Designing a nanobody against an HK97 gp10 family phage protein

A glutamate juts from a strand of this bacterial HK97 gp10 family phage protein, with lysines along the same strand and greasy helical surfaces nearby. The structures and binding effects described here all come from prediction rather than measurement.

Target sequence: MAKSRLKIKIEGADDVLRAFDRFDKASRENLRSTVRKNANALRKAIKNRAPVDSGNLRDSIAAKYDKDGLGADVGPTKPKGSHAHLLEFGTVKMPARPFITPSAEEQRPKYLDDVRKAVKGAIP

Starting nanobody: QVQLVESGGGLVQAGGSLRLSCAASGRTSDILIIGWFRQAPGKEREIVGAIRWSNGRTYYADSVRGRVTISRDYAQNTVYLQMNSLKPEDTAVYYCAAILIFFSVTEDDKEPNHYWGQGTQVTVSS

Structure prediction before any mutation:
């Protein structure tokens, strides 16, 4: 299975937020803004690390947002990015040239910190 | 996926105390907030309080302020609701619920998460 896409998400927030009277419309938009910020940072990091052998790979790297705005998928898209898996993990003939995994590891602590800050309005 | 199970409910006399537990299982490293909620018959579900998973900071609703304490046992993935000086008005089904934060390199996200526990009944007699 290809592990060439990243997913970030805040789950349960809408159901729990409706029951949690400290989370208002502005607090939910702050969470959505945080997802957008981090998804865009992931997209840029992946593009910057992508091998430049084909412009199609770099052009294919996108963020796709959930309808509620509280999640995103980030990574290469088909057809232009179909070979991303081979580059990320390598083959018997070609050593790995990872660009997705190191971007994820770089962004993970920033994303976690940003989300924790975003909920501070409800629980200081 | 995360699952939550409440326990510790029961019948208690007014003025008494009770401790509820919310045991979390599954991918518990993804927990951002655990909240305690209650629903009395014929009423809307209301927050009792909440705890930020990472640092243990708490919030309490005005209706219970001073009478409840929320704490966590991070090693056992369990959050507690200690209730003191109980009143008949505290009679309700008590639920815990989670806000989760995910960062994943792979795979599907279609597996349902149970953000709410099944509830535990607390009955306070006069």
């Amino acid at each position: 299975m290809a592990k060439s896409r990243l997913k970030i998400k805040i789950e349960g927030a809408d159901d729990v937020l409706r029951a949690f009277d400290r989370f208002d419309k502005a607090s939910r938009e702050n969470l959505r803004s945080t997802v957008r910020k981090n998804a865009n940072a992931l997209r840029k990091a992946i593009k910057n690390r992508a091998p430049v052998d084909s412009g199609n790979l770099r052009d294919s790297i996108a963020a796709k947002y959930d309808k509620d705005g509280l999640g995103a998928d980030v990574g290469p898209t088909k057809p232009k990015g179909s070979h991303a898996h081979l580059l990320e993990f390598g083959t018997v003939k070609m050593p790995a040239r990872p660009f997705i995994t190191p971007s994820a590891e770089e962004q993970r602590p920033k994303y976690l910190d940003d989300v924790r800050k975003a909920v501070k309005g409800a629980i200081p | 996926q995360v699952q939550l199970v409440e326990s510790g409910g029961g019948l208690v006399q007014a003025g008494g105390s009770l401790r509820l537990s919310c045991a979390a299982s599954g991918r518990t490293s993804d927990i951002l907030i655990i909240g305690w909620f209650r629903q009395a018959p014929g009423k809307e579900r209301e927050i009792v309080g909440a705890i930020r998973w990472s640092n243990g900071r708490t919030y309490y609703a005005d209706s219970v302020r001073g009478r409840v304490t929320i704490s966590r046992d991070y090693a056992q993935n369990t959050v507690y609701l200690q209730m003191n000086s109980l009143k008949p008005e505290d009679t309700a089904v008590y639920y815990c619920a989670a806000i989760l934060i995910f960062f994943s390199v792979t795979e599907d996200d279609k597996e349902p998460n149970h953000y709410w526990g099944q509830g535990t009944q607390v009955t306070v007699s006069s």

Residues are numbered sequentially along each chain, without an antibody numbering scheme. Replacements are always in the binder, and each trial is compared with the parent, the best design up to that point.

What does Y115D do in CDR3? It leaves predicted binding about the same, and the parent stays. The tyrosine hydrogen-bonds to target Glu11 and lies against Gly12, whereas aspartate finds no lasting partner. Binder Glu111 gains a salt bridge to target Lys7, which may offset the loss.

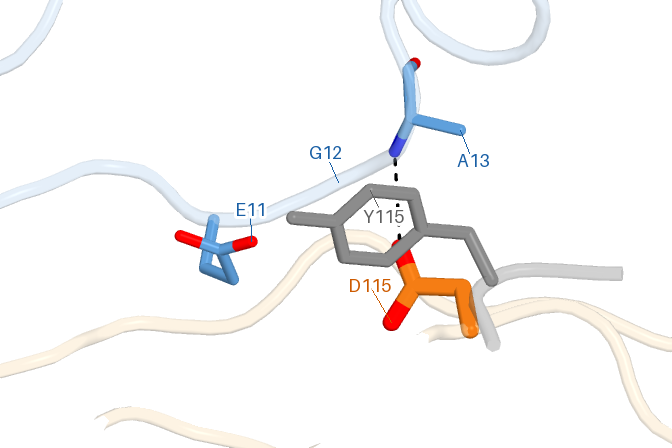
Y115D near target Glu11, Gly12 and Ala13, with the old side chain gray, the new one orange and the target's residues blue. Each close-up shows one of several predicted models, with close polar atoms joined by dashes; the description keeps to bonds found in a majority of the models.

How do L32N in CDR1 and A50W and S54W in CDR2 fare? They underperform badly in silico, leaving no reliable binding arrangement. Binder Leu32 rests on target Val115, Arg116 and Val119, while the other two positions contribute little. A polar amide may suit that helix poorly, or the tryptophans may crowd the interface.

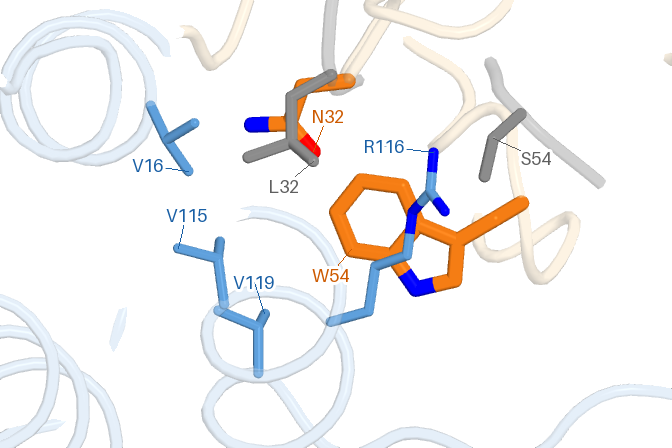
L32N and S54W with target Val115, Arg116 and Val119.

What follows from R57Y in CDR2 with I99F and I101Y in CDR3? Predicted binding weakens sharply, and the complex cannot be placed with confidence. Binder Arg57 hydrogen-bonds to the target's last residue, Ile99 touches target Ala13, Val16 and Leu17, and Ile101 meets Tyr111, Leu112 and Val115. Rigid rings may overfill the isoleucines' spaces.

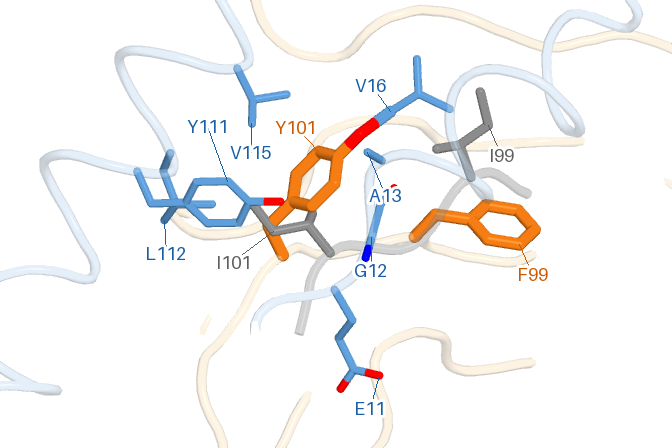
I101Y and I99F with target Ala13, Val16, Tyr111, Leu112 and Val115.

What about T58V in CDR2 with I99R and Y115F? This set also underperforms heavily in silico, with no dependable model of the complex. Binder Thr58 only grazes the target, and phenylalanine lacks the hydroxyl that reaches target Glu11. The likeliest problem is arginine's charge against nonpolar target Val16 and Leu17, though it is not tested alone.

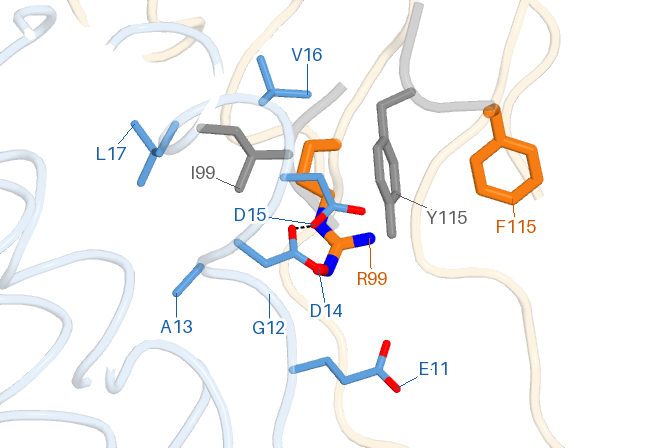
I99R and Y115F with target Glu11, Ala13, Val16 and Leu17.

How does S104G affect CDR3? It is predicted to strengthen binding and becomes the parent. Glycine keeps serine's backbone hydrogen bond to target Lys7, and binder Thr106 gains one to target Arg5. Glycine's flexibility may let the loop pair further along the strand.

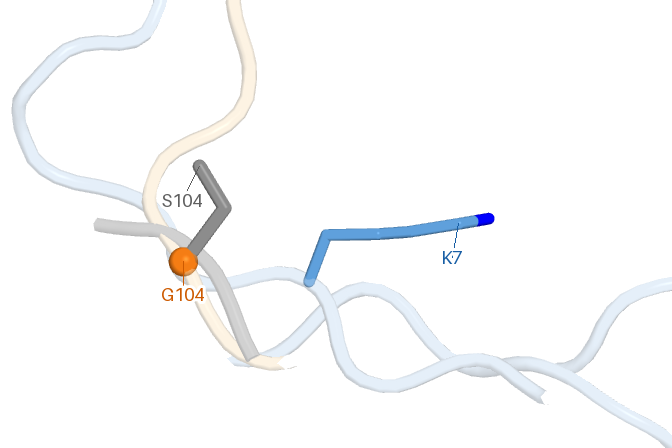
S104G beside target Lys7.

What happens with R52L in CDR2 plus K110P and Y115L in CDR3? The trio outperforms the parent in silico and is carried forward. Leucine at 52 keeps arginine's contact with target Val119 but not Lys120. Proline settles against target Glu11, which lysine only brushes, and leucine at 115 still covers Glu11 and Gly12 without the hydrogen bond. Binder Asp109 also gains a salt bridge to target Lys9. No single replacement can be credited.

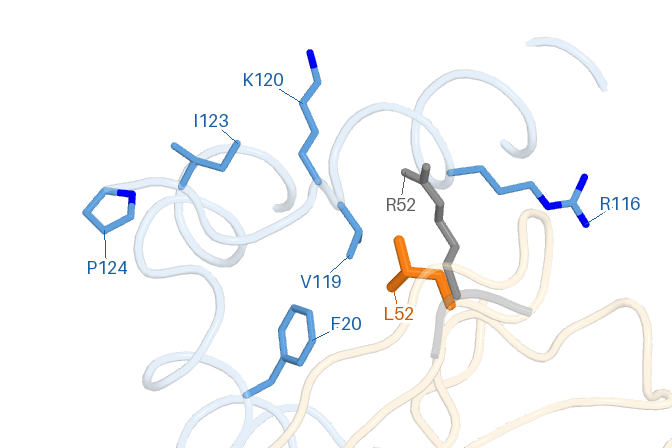
R52L with target Val119, Lys120 and Ile123.

Where do L32G, F102A and L115Y lead? They are predicted to weaken binding greatly. Glycine gives up the contacts with target Val115, Arg116 and Val119. Alanine in CDR3 keeps the backbone bond to target Lys9 but loses the ring's contact with Lys7 and Lys9. Tyrosine's restored hydrogen bond to target Glu11 apparently cannot repay so much lost packing.

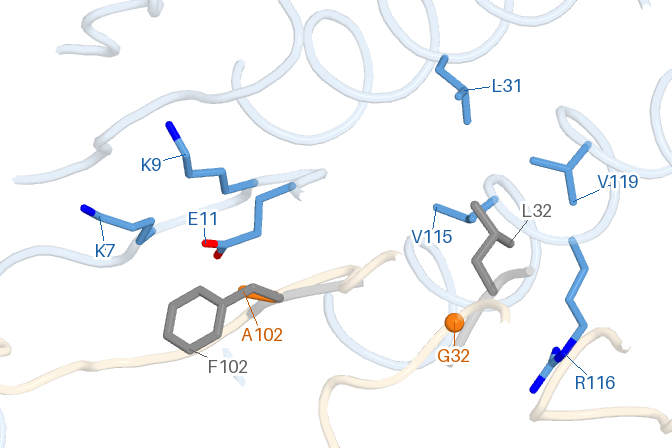
F102A and L32G with target Lys7, Lys9, Val115, Arg116 and Val119.

How do L52R, I101M and G104V compare? They underperform by a wide margin in silico, and no trustworthy complex emerges. The replaced residues meet target Val119, the patch around Leu112, and the Lys7 backbone, respectively. Arginine at 52 is tolerated in earlier parents, so suspicion falls on the other two, perhaps especially branched valine in glycine's place.

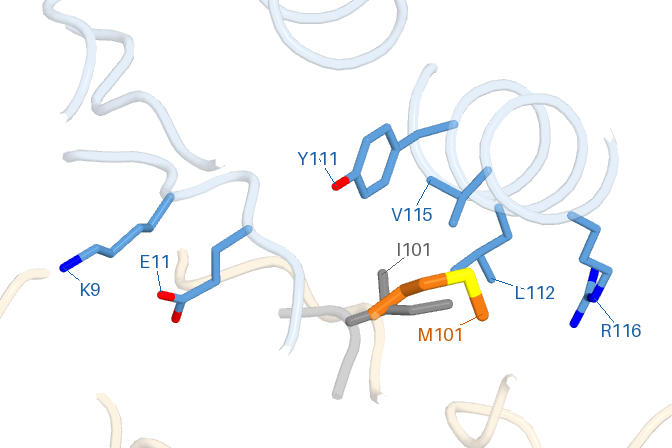
I101M with target Tyr111, Leu112, Val115 and Arg116.

What comes of L32Q, F103W and V105F? Binding is predicted to weaken. Glutamine only skims the helix that leucine covers. In CDR3, tryptophan keeps phenylalanine's contacts with target Ile8, Ala104, Gln107, Arg108 and Tyr111 but misses Leu42, suggesting a poorer fit in that pocket. The new ring at 105 reaches beyond target Lys3 to Leu6 and Phe89 without rescuing the set.

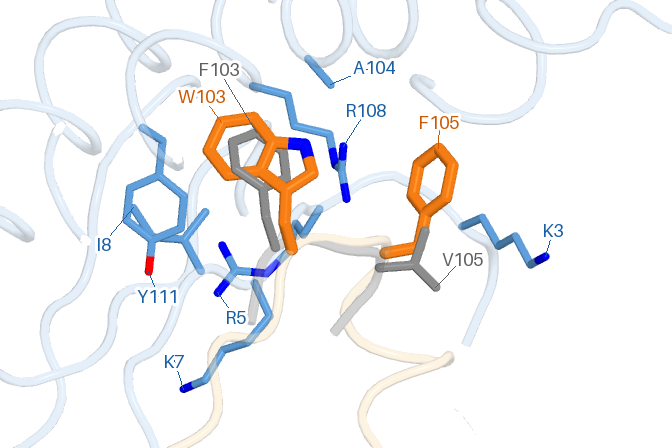
F103W and V105F with target Lys3, Ile8, Ala104, Arg108 and Tyr111.

And F103D, G104V and V105L? Together they underperform severely in silico. Aspartate abandons the pocket and brings negative charge near target Glu11. Valine loses glycine's backbone bond to target Lys7, leucine shifts from target Lys3 to Lys7, and binder Thr106 lets go of target Arg5. Both pocket filling and strand pairing appear to suffer.

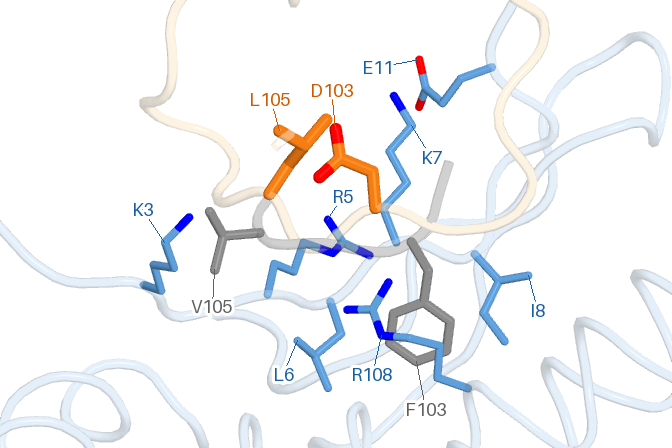
F103D and V105L with target Lys3, Lys7, Ile8, Glu11 and Arg108.

What is the effect of A50I and Y59T in CDR2 with P110N? Predicted binding is essentially unchanged, so the parent stands. Alanine and tyrosine each touch target Phe20 and Phe23; isoleucine keeps Phe20, threonine keeps Phe23, and both add Ile123. Asparagine drops proline's contact with target Glu11. The gains and losses seem to balance.

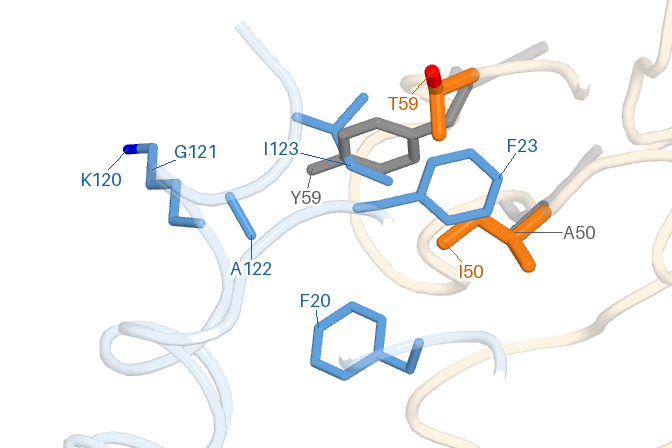
Y59T and A50I with target Phe20, Phe23 and Ile123.

What does L32I do alone? It is predicted to weaken binding. Isoleucine still meets target Val115 and Val119 but loses Arg116, and framework Ile47 slips off target Phe23. Since the two side chains are isomers, shape probably matters here as well as greasiness.

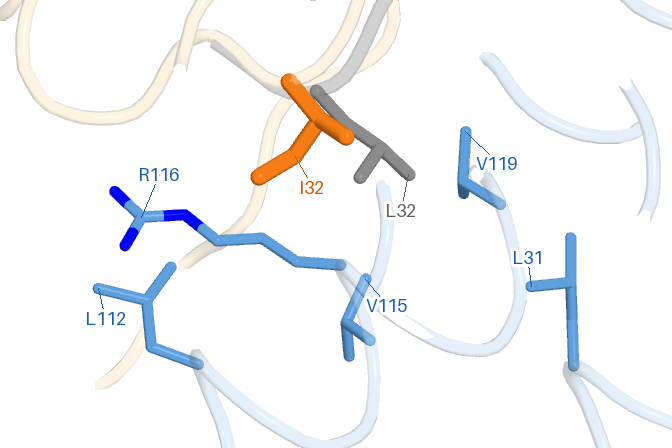
L32I with target Val115, Arg116 and Val119.

How do S29W in CDR1, S54E and D109K perform? They run about level with the parent in silico and are not kept. Tryptophan preserves serine's backbone bond to target Arg116, and glutamate turns a simple contact with that arginine into a salt bridge. Lysine trades aspartate's bridge to target Lys9 for one to Glu11. These charge pairs may gain little because water competes for them.

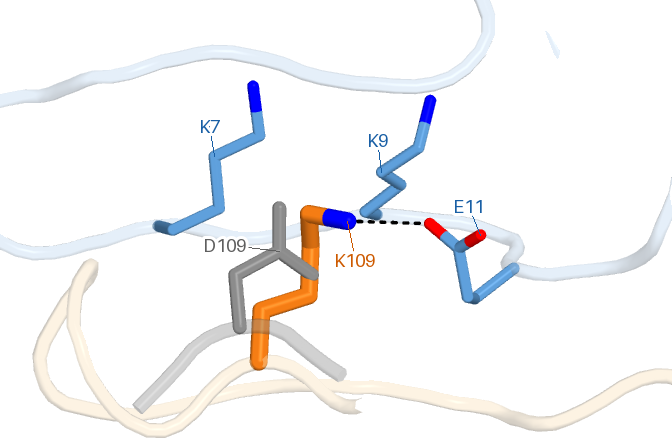
D109K with target Lys7, Lys9 and Glu11.

What results from A97L, F102R and T106P in CDR3? Predicted binding is much weaker. Leucine, like alanine, hardly reaches target Val16. Arginine keeps the Lys9 backbone bond and forms a salt bridge with target Glu11, but loses phenylalanine's packing on Lys7 and Lys9. Proline, which has no backbone NH, loses threonine's hydrogen bonds to target Arg5 and Leu6, plausibly fraying the strand pairing.

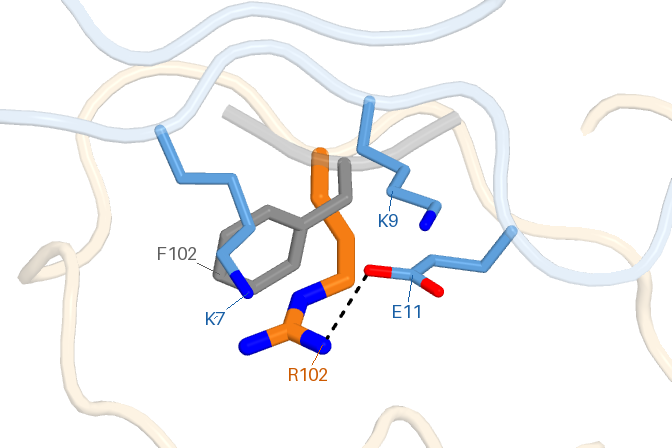
F102R with target Lys7, Lys9 and Glu11.

What do R57F, I101M and T106S bring? They outperform the parent in silico and replace it. Phenylalanine lies on target Gly121, whereas arginine only grazes Ile123. Methionine keeps isoleucine's contacts and adds target Arg116, while serine retains the backbone pairing with Arg5. Binder Tyr59 also gains a hydrogen bond to target Asp24. Credit cannot be divided, but methionine's acceptance here suggests it is not the sole cause of the earlier setback with L52R and G104V.

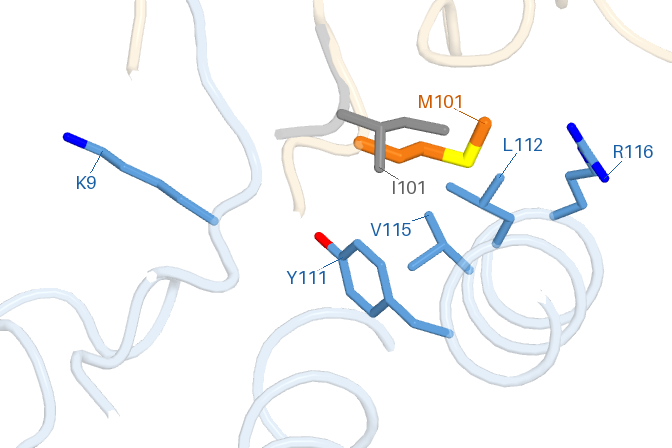
I101M with target Tyr111, Leu112, Val115 and Arg116.

How does F57N fare? It underperforms in silico, and phenylalanine stays. Asparagine leaves target Gly121 to touch Ile123 and hydrogen-bond to its backbone, while binder Tyr59 loses its packing on target Asp24. In this parent, the ring's contact seems worth more than the new polar bond.

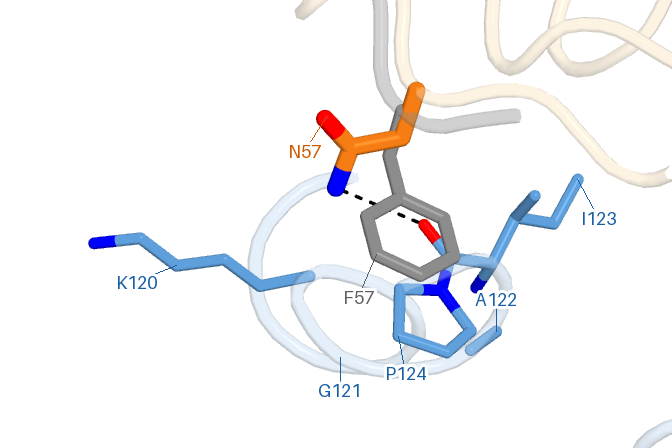
F57N with target Gly121, Ala122 and Ile123.

The best design carries R52L, R57F, I101M, S104G, T106S, K110P and Y115L. It far outperforms the starting nanobody in silico, and its interface is modelled with confidence.

Final nanobody: QVQLVESGGGLVQAGGSLRLSCAASGRTSDILIIGWFRQAPGKEREIVGAILWSNGFTYYADSVRGRVTISRDYAQNTVYLQMNSLKPEDTAVYYCAAILMFFGVSEDDPEPNHLWGQGTQVTVSS

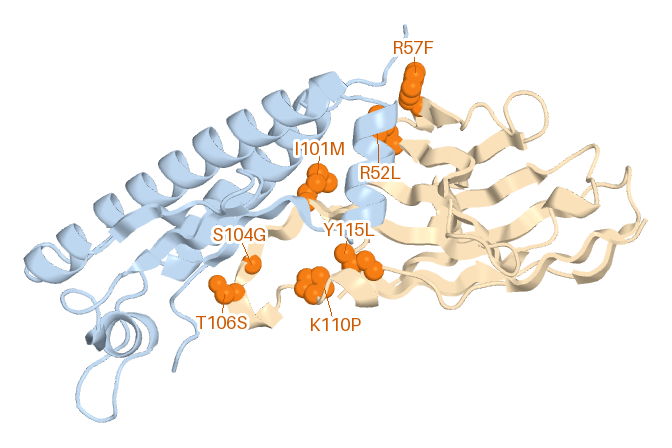
The whole final complex, with the target pale blue, the binder pale orange and side chains that differ from the start as orange spheres.

The predictions favor a CDR3 that pairs its backbone with target Arg5, Lys7, Lys9 and Glu11, with glycine at binder position 104 and serine or threonine at 106. Nonpolar binder side chains carry much of the rest: Phe103 in the pocket between target Ile8 and Tyr111, Phe102 across the strand's lysines, Ile99 on Val16 and Leu17, methionine or isoleucine at 101 beside Leu112, and Leu32 on Val115 and Val119. In CDR2, phenylalanine is preferred to asparagine at 57.

The clearest things to avoid are replacing Leu32 and giving up Phe57. Evidence from combined replacements also argues against charge at 99 or 103, rings at 99 or 101, loss of the ring at 102, valine at 104 and proline at 106. Extra salt bridges and side-chain hydrogen bonds at the rim bring no consistent predicted gain, so close nonpolar packing and intact strand pairing come first.